The target is a tetratricopeptide repeat protein from Phocaeicola plebeius.

Target sequence: MDKVFACFSDAAKSGVLEAQYELVVCYRCGEGTEQDIRTAMYWYEKAADQGYLQAYQNMGIVYQNGLGDVPIDYDKAFICFKKAAEEESPDAYFCVGNCYLNGLGVDKNVKEAAAWFKKAAEKGEPDSMFHLAWMYQEGIGVEKNDELSEDYLYKAVKAGWEPAIKIMEEKD

Starting nanobody, numbered sequentially along the chain: QVQLVESGGGLVQAEGSLRLSCLVSGDISGIYMKGWYRQAPGKQREFVARISSRGYTYYADSVRGRFTISKDNSKKTLYLQMGSLQPEDTAVYYCRLWGRRTYWGQGTQVTVSS

Structure prediction before any mutation:
Amino acid sequence: MDKVFACFSDAAKSGVLEAQYELVVCYRCGEGTEQDIRTAMYWYEKAADQGYLQAYQNMGIVYQNGLGDVPIDYDKAFICFKKAAEEESPDAYFCVGNCYLNGLGVDKNVKEAAAWFKKAAEKGEPDSMFHLAWMYQEGIGVEKNDELSEDYLYKAVKAGWEPAIKIMEEKD
Amino acid sequence: QVQLVESGGGLVQAEGSLRLSCLVSGDISGIYMKGWYRQAPGKQREFVARISSRGYTYYADSVRGRFTISKDNSKKTLYLQMGSLQPEDTAVYYCRLWGRRTYWGQGTQVTVSS
């Protein structure tokens, strides 16, 4: 057992939040210990119990995609994203919106998806701005509105989405 | 200038599969979403599937569970894997790039025989 890992483990058990986060990284990535995603999820929960609600965002991603011996579980992913959204996180709002858009862990509801994307967009989240622009262009979940579609595209570009899109397209 | 070239269409029996490809060339800065639309004879063009630059997908209800959209950025190609094809899927399929500008391909014919 790595000496640094043992220190993080002792501190995490004593309730030290930063150590709990470090243990998650250790178990999730197999650093200083063998990879163990279920144990990483346990320590995510302990961090969340102390008010670190970002842990729910990360847990939601694990449940939505599956990792290691943790299978895909859309119901649990949705619950996690909803809990993360209690901190008014734009990323969590987007993830909840996407769950409604695609019926992941909740009945598909394009109107709810648009409402959640609007909340994320109000906080500057650019994926939601692009999703809303498309939804207004197609009339999905909202009444078709080309002017609002263009407004949301402009906002996403202003939020710096265009440089990120270019980088992703070049690397993908 | 941007060009979109669809391929992979053809005649297939019901319950069969096809994979459509859309090769993209030119400067596509400002494109966020890529997708497929289709137009059956005598009908309006309708949405099929789309994928965002970060990989978020969305499908029309009529194809959800049967079709899969994907992309290969290194080959600058958008794909539509079509399974469990039915005669109602017969249409010209168009790829579309969307963002600050919209680009359409010329289409590829898919015909599903009973």

All structures and changes in binding described here are computed, and none has been measured.

## Variant 1: position 100

Arg100→Asp, in the nanobody's CDR3, is predicted to be strongly deleterious. In the starting design, Arg100 rests against Val157 on a target helix. With aspartate there, the model cannot place the nanobody reliably, so there are no new contacts to compare. Aspartate is much shorter and carries the opposite charge, and either difference might matter in this setting. The starting design remains the incumbent, the best so far, on which the next variant is built.

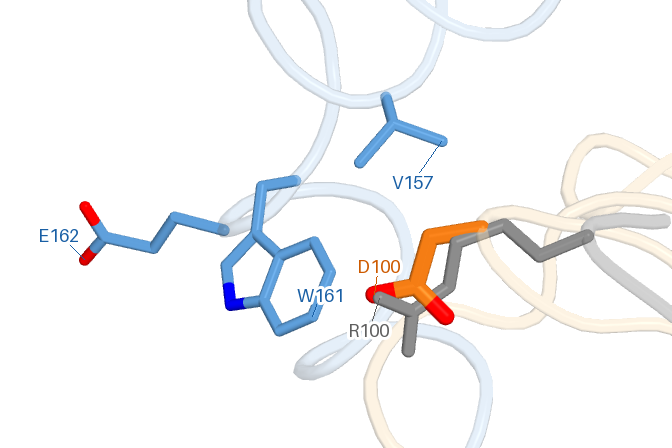
Arg100→Asp beside target Val157, Trp161 and Glu162, with the old side chain in gray, the new one in orange and target residues in blue. The close-ups each come from a single predicted structure, whose polar contacts are dashed; a bond that most other predictions lack is treated as absent in the text.

## Variant 2: position 53

Ser53→Ile, in CDR2, is predicted to be beneficial. The small serine only grazes target Trp161 and Met168, whereas isoleucine packs against target Ile165 and Glu169. The likely advantage is that a branched hydrocarbon side chain covers surface that serine leaves mostly unused. Even glutamate offers a short nonpolar stem to pack against. This variant becomes the incumbent.

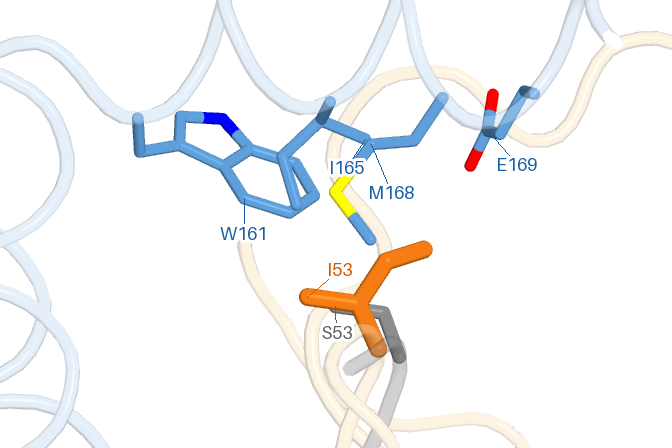
Ser53→Ile with target Trp161, Ile165, Met168 and Glu169.

## Variant 3: positions 30, 50 and 53

Gly30→Arg/Arg50→Ile/Ile53→Tyr is far inferior by the score. In the incumbent, Gly30 of CDR1 lies at the edge of target Trp161. In CDR2, Arg50 hydrogen-bonds to target His131 and leans on Trp134, while Ile53 meets target Ile165 and Glu169. The variant has no dependable binding geometry. It adds bulk in two places and removes a hydrogen-bonding group in another, but the loss cannot be assigned to any one change. None is kept.

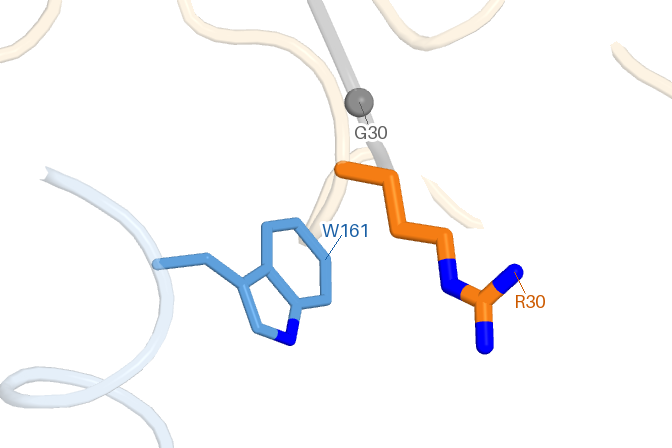
Gly30→Arg, one of this variant's changes, beside target Trp161.

## Variant 4: position 31

The CDR1 change Ile31→Lys is predicted to be very harmful. Ile31 makes only glancing contact with target Trp161, Ile165 and Glu169, yet with lysine the model finds no convincing complex. A charged group may be costly beside the nonpolar part of this patch, even with a glutamate nearby, although such light contacts hardly explain so large an effect. The incumbent keeps its isoleucine.

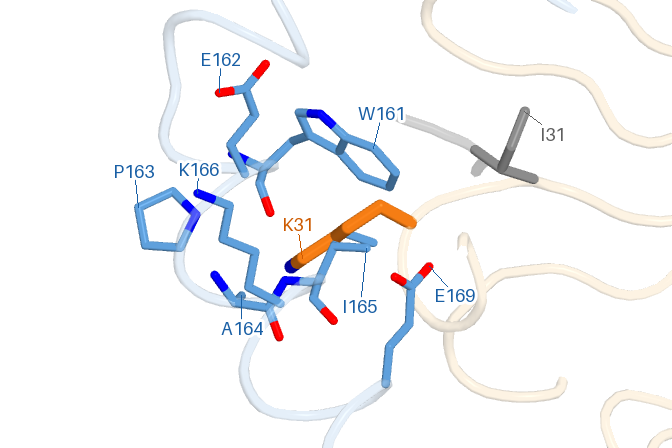
Ile31→Lys, overlaid on the earlier design's pose, with target residues including Trp161, Ile165 and Glu169.

## Variant 5: position 99

Gly99→Lys, in CDR3, is inferior by the score. Glycine just brushes target Leu153, while lysine reaches a salt bridge with target Glu170. Other contacts rearrange as well. The nanobody gains hydrogen bonds from Tyr32 to target Gln137 and from Trp98 to target Glu138, along with a salt bridge from Arg100 to target Glu150.

In exchange, Arg96 loses its hydrogen bond to target Gln137, Tyr58 comes away from target Ile140, and Trp98 leaves target Ala133. Polar contacts must compete with water, so the gains may not repay the lost packing. The incumbent stands.

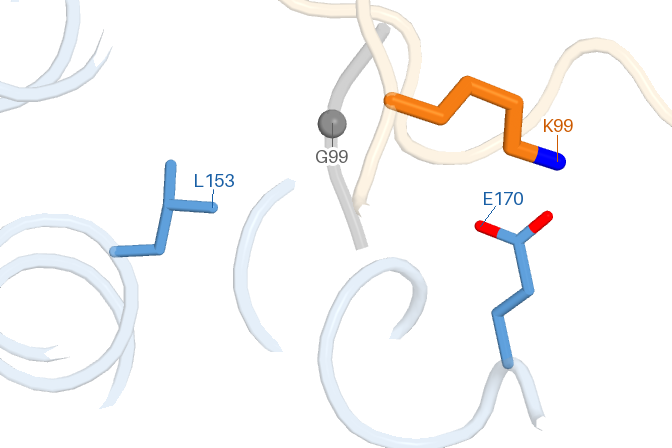
Gly99→Lys with target Leu153 and Glu170.

## Variant 6: positions 50, 99 and 100

Arg50→Ile/Gly99→Lys/Arg100→Asp is predicted to be highly beneficial. Ile50 gives up arginine's hydrogen bond to target His131 but still packs on Trp134, a suitable partner for a nonpolar side chain. Lys99 lightly touches target Phe130, Leu153 and Val157. Arg100, which in the incumbent forms a salt bridge with target Glu162, gives way to an aspartate that only skims target Leu153 and Val157.

The nanobody also shifts on the target. Its Ile31 now packs against target Pro126, Phe130 and Gly160. Meanwhile, Tyr32 loosens from target Phe130, Tyr58 leaves target Ile140, and Arg64 loses a hydrogen bond to the backbone of target Asn102.

Lys99 and Asp100 each scored poorly alone, and Ile50 was part of a losing combination. Together they may allow a better overall fit, but no single change can take the credit. All three pass into the new incumbent.

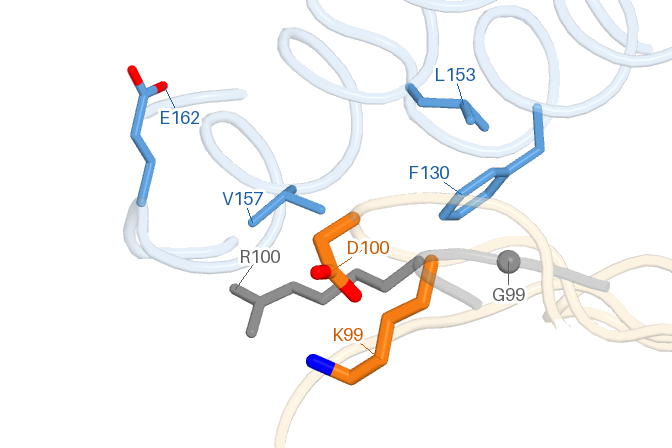
Arg100→Asp and Gly99→Lys with target Phe130, Leu153, Val157 and Glu162.

## Variant 7: positions 50, 52 and 58

A large loss in predicted binding follows Ile50→Pro/Ser52→Ala/Tyr58→Ser, all in CDR2. In the incumbent, Ile50 sits against target Trp134 and Ser52 hydrogen-bonds to target Asp127. Tyr58 lies across target Leu101, Lys108 and Trp134, also hydrogen-bonding to the lysine. The variant cannot be positioned with confidence. Alanine lacks serine's hydroxyl, serine lacks tyrosine's broad ring, and proline constrains the backbone, so any of them could contribute. All are discarded.

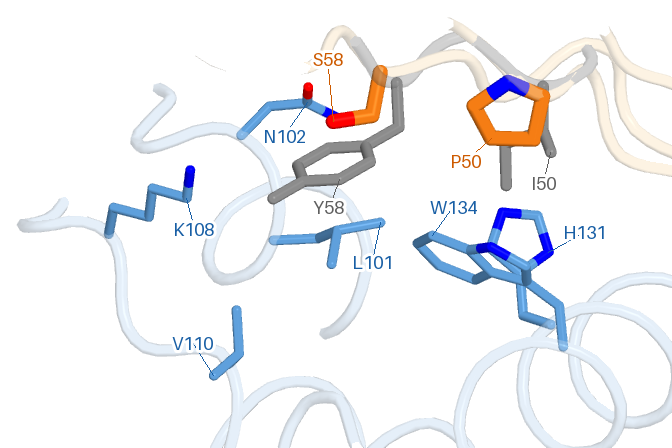
Tyr58→Ser and Ile50→Pro, overlaid on the earlier design's pose, with target residues including Leu101, Lys108 and Trp134.

## Variant 8: position 57

Thr57→Pro is predicted to be neutral. This CDR2 residue hydrogen-bonds to target Asn102 through its backbone, and proline preserves that bond, although Ile53 loses its packing against target Pro126. Proline has no backbone NH to donate, so the bond presumably uses the carbonyl oxygen, which would explain why the side chain can be exchanged here. With no clear gain, the incumbent retains Thr57.

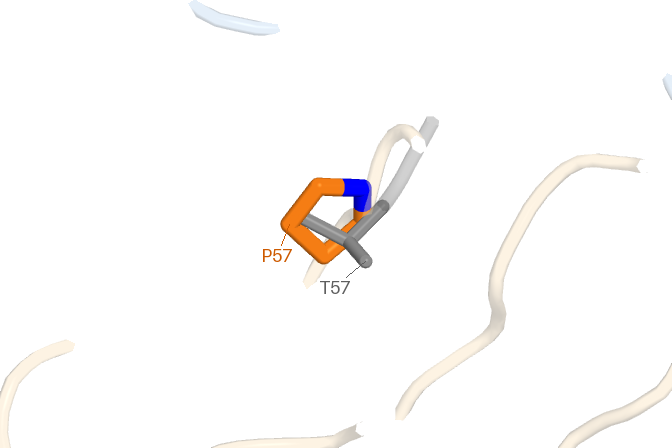
Thr57→Pro, with no target residue near enough to be drawn.

## Variant 9: position 56

Tyr56→His, also in CDR2, is predicted to be severely deleterious. Tyrosine packs against Phe94 and Asn98 in the target's helices, and with histidine the model settles on no reliable arrangement. Both side chains are aromatic, but histidine is smaller and more polar, and probably covers this surface less well. Tyr56 stays.

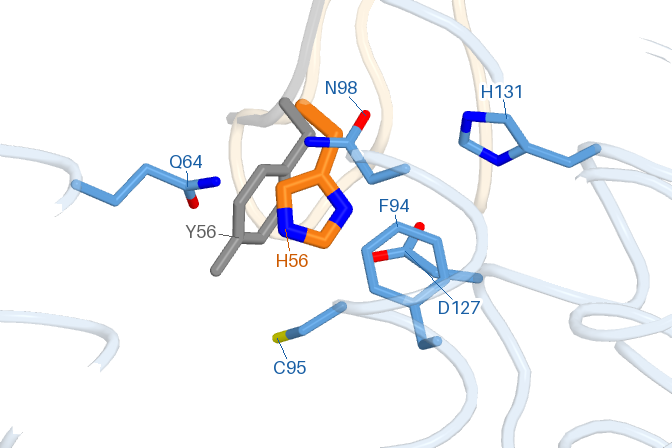
Tyr56→His, overlaid on the earlier design's pose, with target residues including Phe94, Asn98 and His131.

## Variant 10: position 33

By the score, Met33→Phe is far inferior. This CDR1 methionine fits against the rings of target Phe130 and Trp134, whereas the phenylalanine variant yields no trustworthy complex. Since both residues are hydrophobic, shape is the likelier problem. Methionine can bend to follow neighboring rings, while phenylalanine needs room for a rigid ring of its own. The incumbent is unchanged.

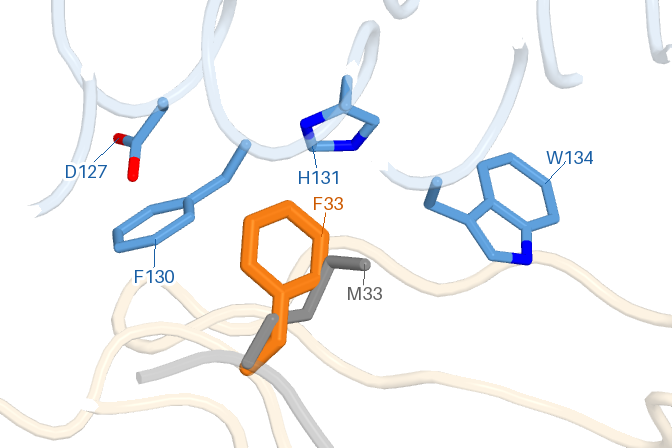
Met33→Phe with target Asp127, Phe130, His131 and Trp134.

## Variant 11: position 28

Ile28→Thr, in CDR1, is predicted to be helpful. Neither residue makes a lasting contact with the target, so the interface does not explain the gain. Threonine keeps isoleucine's branched shape while being smaller and more polar, which might suit the loop or its exposure to water. The change is carried forward into a new incumbent.

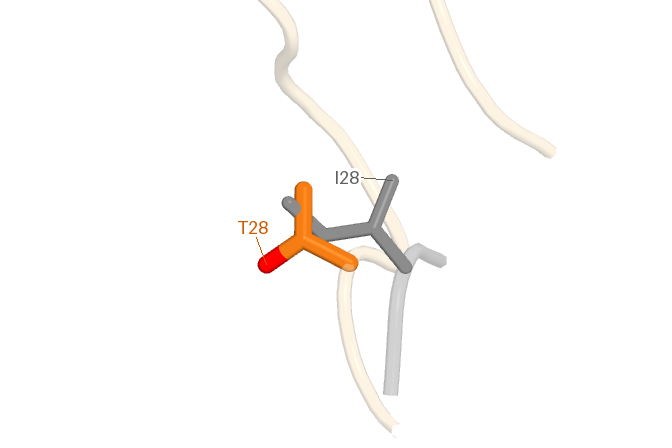
Ile28→Thr, with no target residue within drawing range.

## Variant 12: positions 32, 56 and 57

The combination Tyr32→His/Tyr56→Arg/Thr57→Tyr is predicted to be very harmful. In the incumbent, Tyr32 of CDR1 only grazes target Phe130, Tyr56 rests on target Phe94 and Asn98, and the Thr57 backbone bonds to target Asn102. The variant's placement is too uncertain to reveal new contacts. Losing Tyr56 is a plausible cause, given the result with histidine there, but the other changes may also contribute. None is adopted.

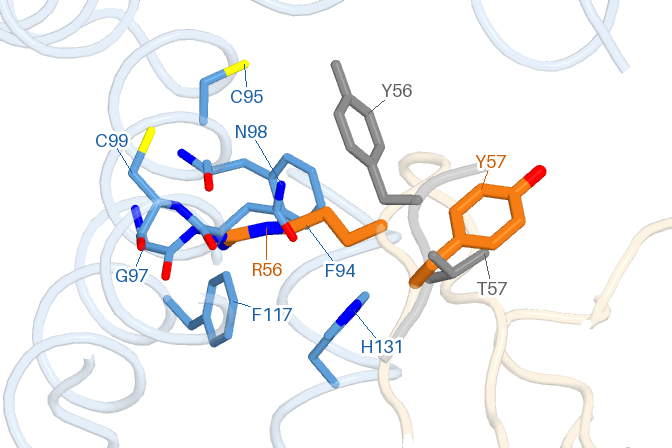
Tyr56→Arg and Thr57→Tyr, overlaid on the earlier design's pose, with target residues including Phe94, Asn98 and His131.

## Variant 13: position 50

Ile50→Val is predicted to be deleterious. Valine still packs against target Trp134, but the nanobody's nearby Ser52 loses its packing against target Asp127. With one carbon fewer, valine may fill the space less fully and let CDR2 sit differently. The incumbent keeps Ile50.

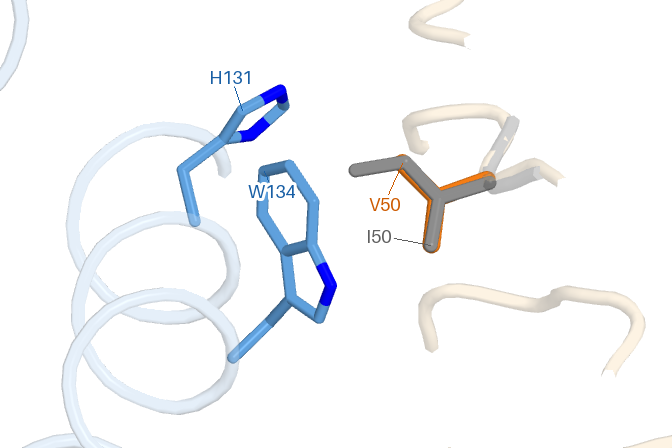
Ile50→Val with target His131 and Trp134.

## Variant 14: position 32

Tyr32→Trp comes out far inferior by the score. Where tyrosine has only slight contact with target Phe130, tryptophan packs against both Phe130 and Leu153. Across the interface, however, Arg54 of CDR2 loses its packing against target Phe94. The larger ring may push the nanobody out of its preferred position, though the contacts alone do not account for the size of the loss. Tyr32 is retained.

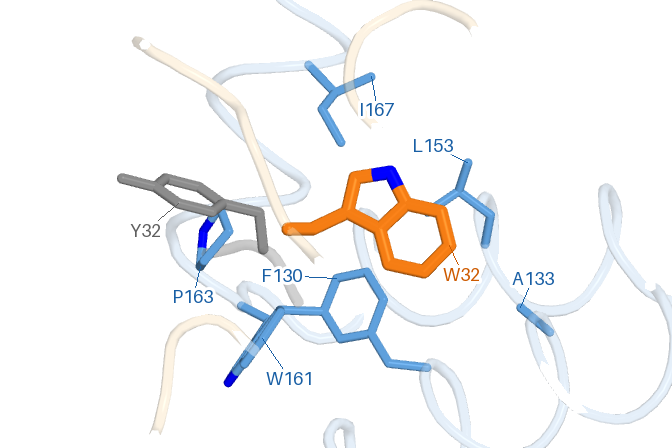
Tyr32→Trp with target residues including Phe130, Leu153 and Trp161.

## Variant 15: position 52

Ser52→Arg is predicted to be strongly deleterious. Serine sits close against target Asp127 and hydrogen-bonds to it. Arginine could in principle pair with that aspartate, but the model produces no credible complex. A site that suits serine probably lacks room for so long a side chain, and the nanobody's Arg54 already offers Asp127 a positive partner. The incumbent holds.

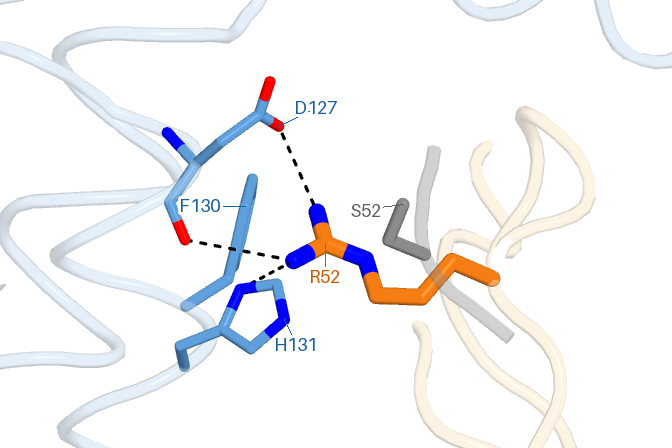
Ser52→Arg with target Asp127, Phe130 and His131.

## What this target wants

The best design is variant 11, which carries Ile28→Thr/Arg50→Ile/Ser53→Ile/Gly99→Lys/Arg100→Asp. It scores far above the starting nanobody, and its interface is modelled with confidence.

Final sequence: QVQLVESGGGLVQAEGSLRLSCLVSGDTSGIYMKGWYRQAPGKQREFVAIISIRGYTYYADSVRGRFTISKDNSKKTLYLQMGSLQPEDTAVYYCRLWKDRTYWGQGTQVTVSS

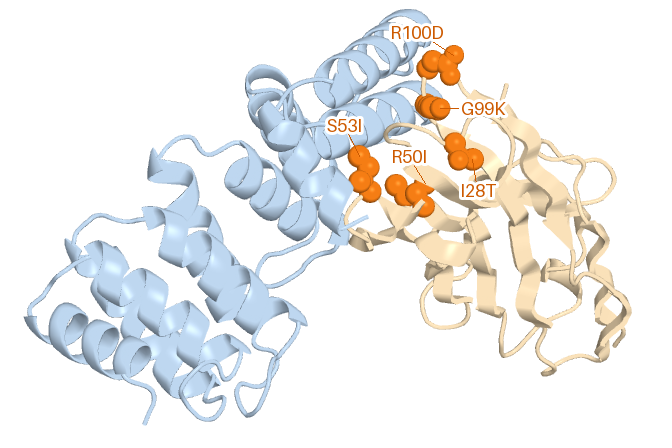
The final complex, with the target in pale blue, the nanobody in pale orange and the side chains that differ from the start as orange spheres.

The predictions favor closely fitted nonpolar side chains around the target's helical Phe130 and Trp134. The nanobody's Ile31 and Ile53 cover Pro126 and Phe130, its Phe47, Ile50 and Tyr58 meet Trp134, and its Met33 and Trp98 touch both rings. The preferred shapes are specific: flexible methionine at 33, isoleucine over valine at 50, and tyrosine at 56 against target Phe94 and Asn98.

Polar contacts surround this core. Target Asp127 is best served by a small hydrogen-bonding residue at nanobody position 52, alongside Arg54, which forms salt bridges with target Asp91, Glu125 and Asp127. The nanobody's Arg96 and Trp98 hydrogen-bond to target Gln137, Tyr37 to Glu138 and the Thr57 backbone to Asn102, while Tyr58 and Asp61 engage target Lys108. Many of these nanobody residues were never varied alone, so their importance is inferred from the modelled structure.

The predictions argue against extra bulk at nanobody positions 32, 33 and 52, lysine at 31, and replacing the tyrosine at 56. They favor threonine at 28, for reasons the contacts do not show, and they favor Lys99 and Asp100 only as part of the set that includes Ile50. On this target, a new salt bridge or a larger contact patch is no guarantee of better predicted binding, and each change needs to be judged by how the whole nanobody then sits.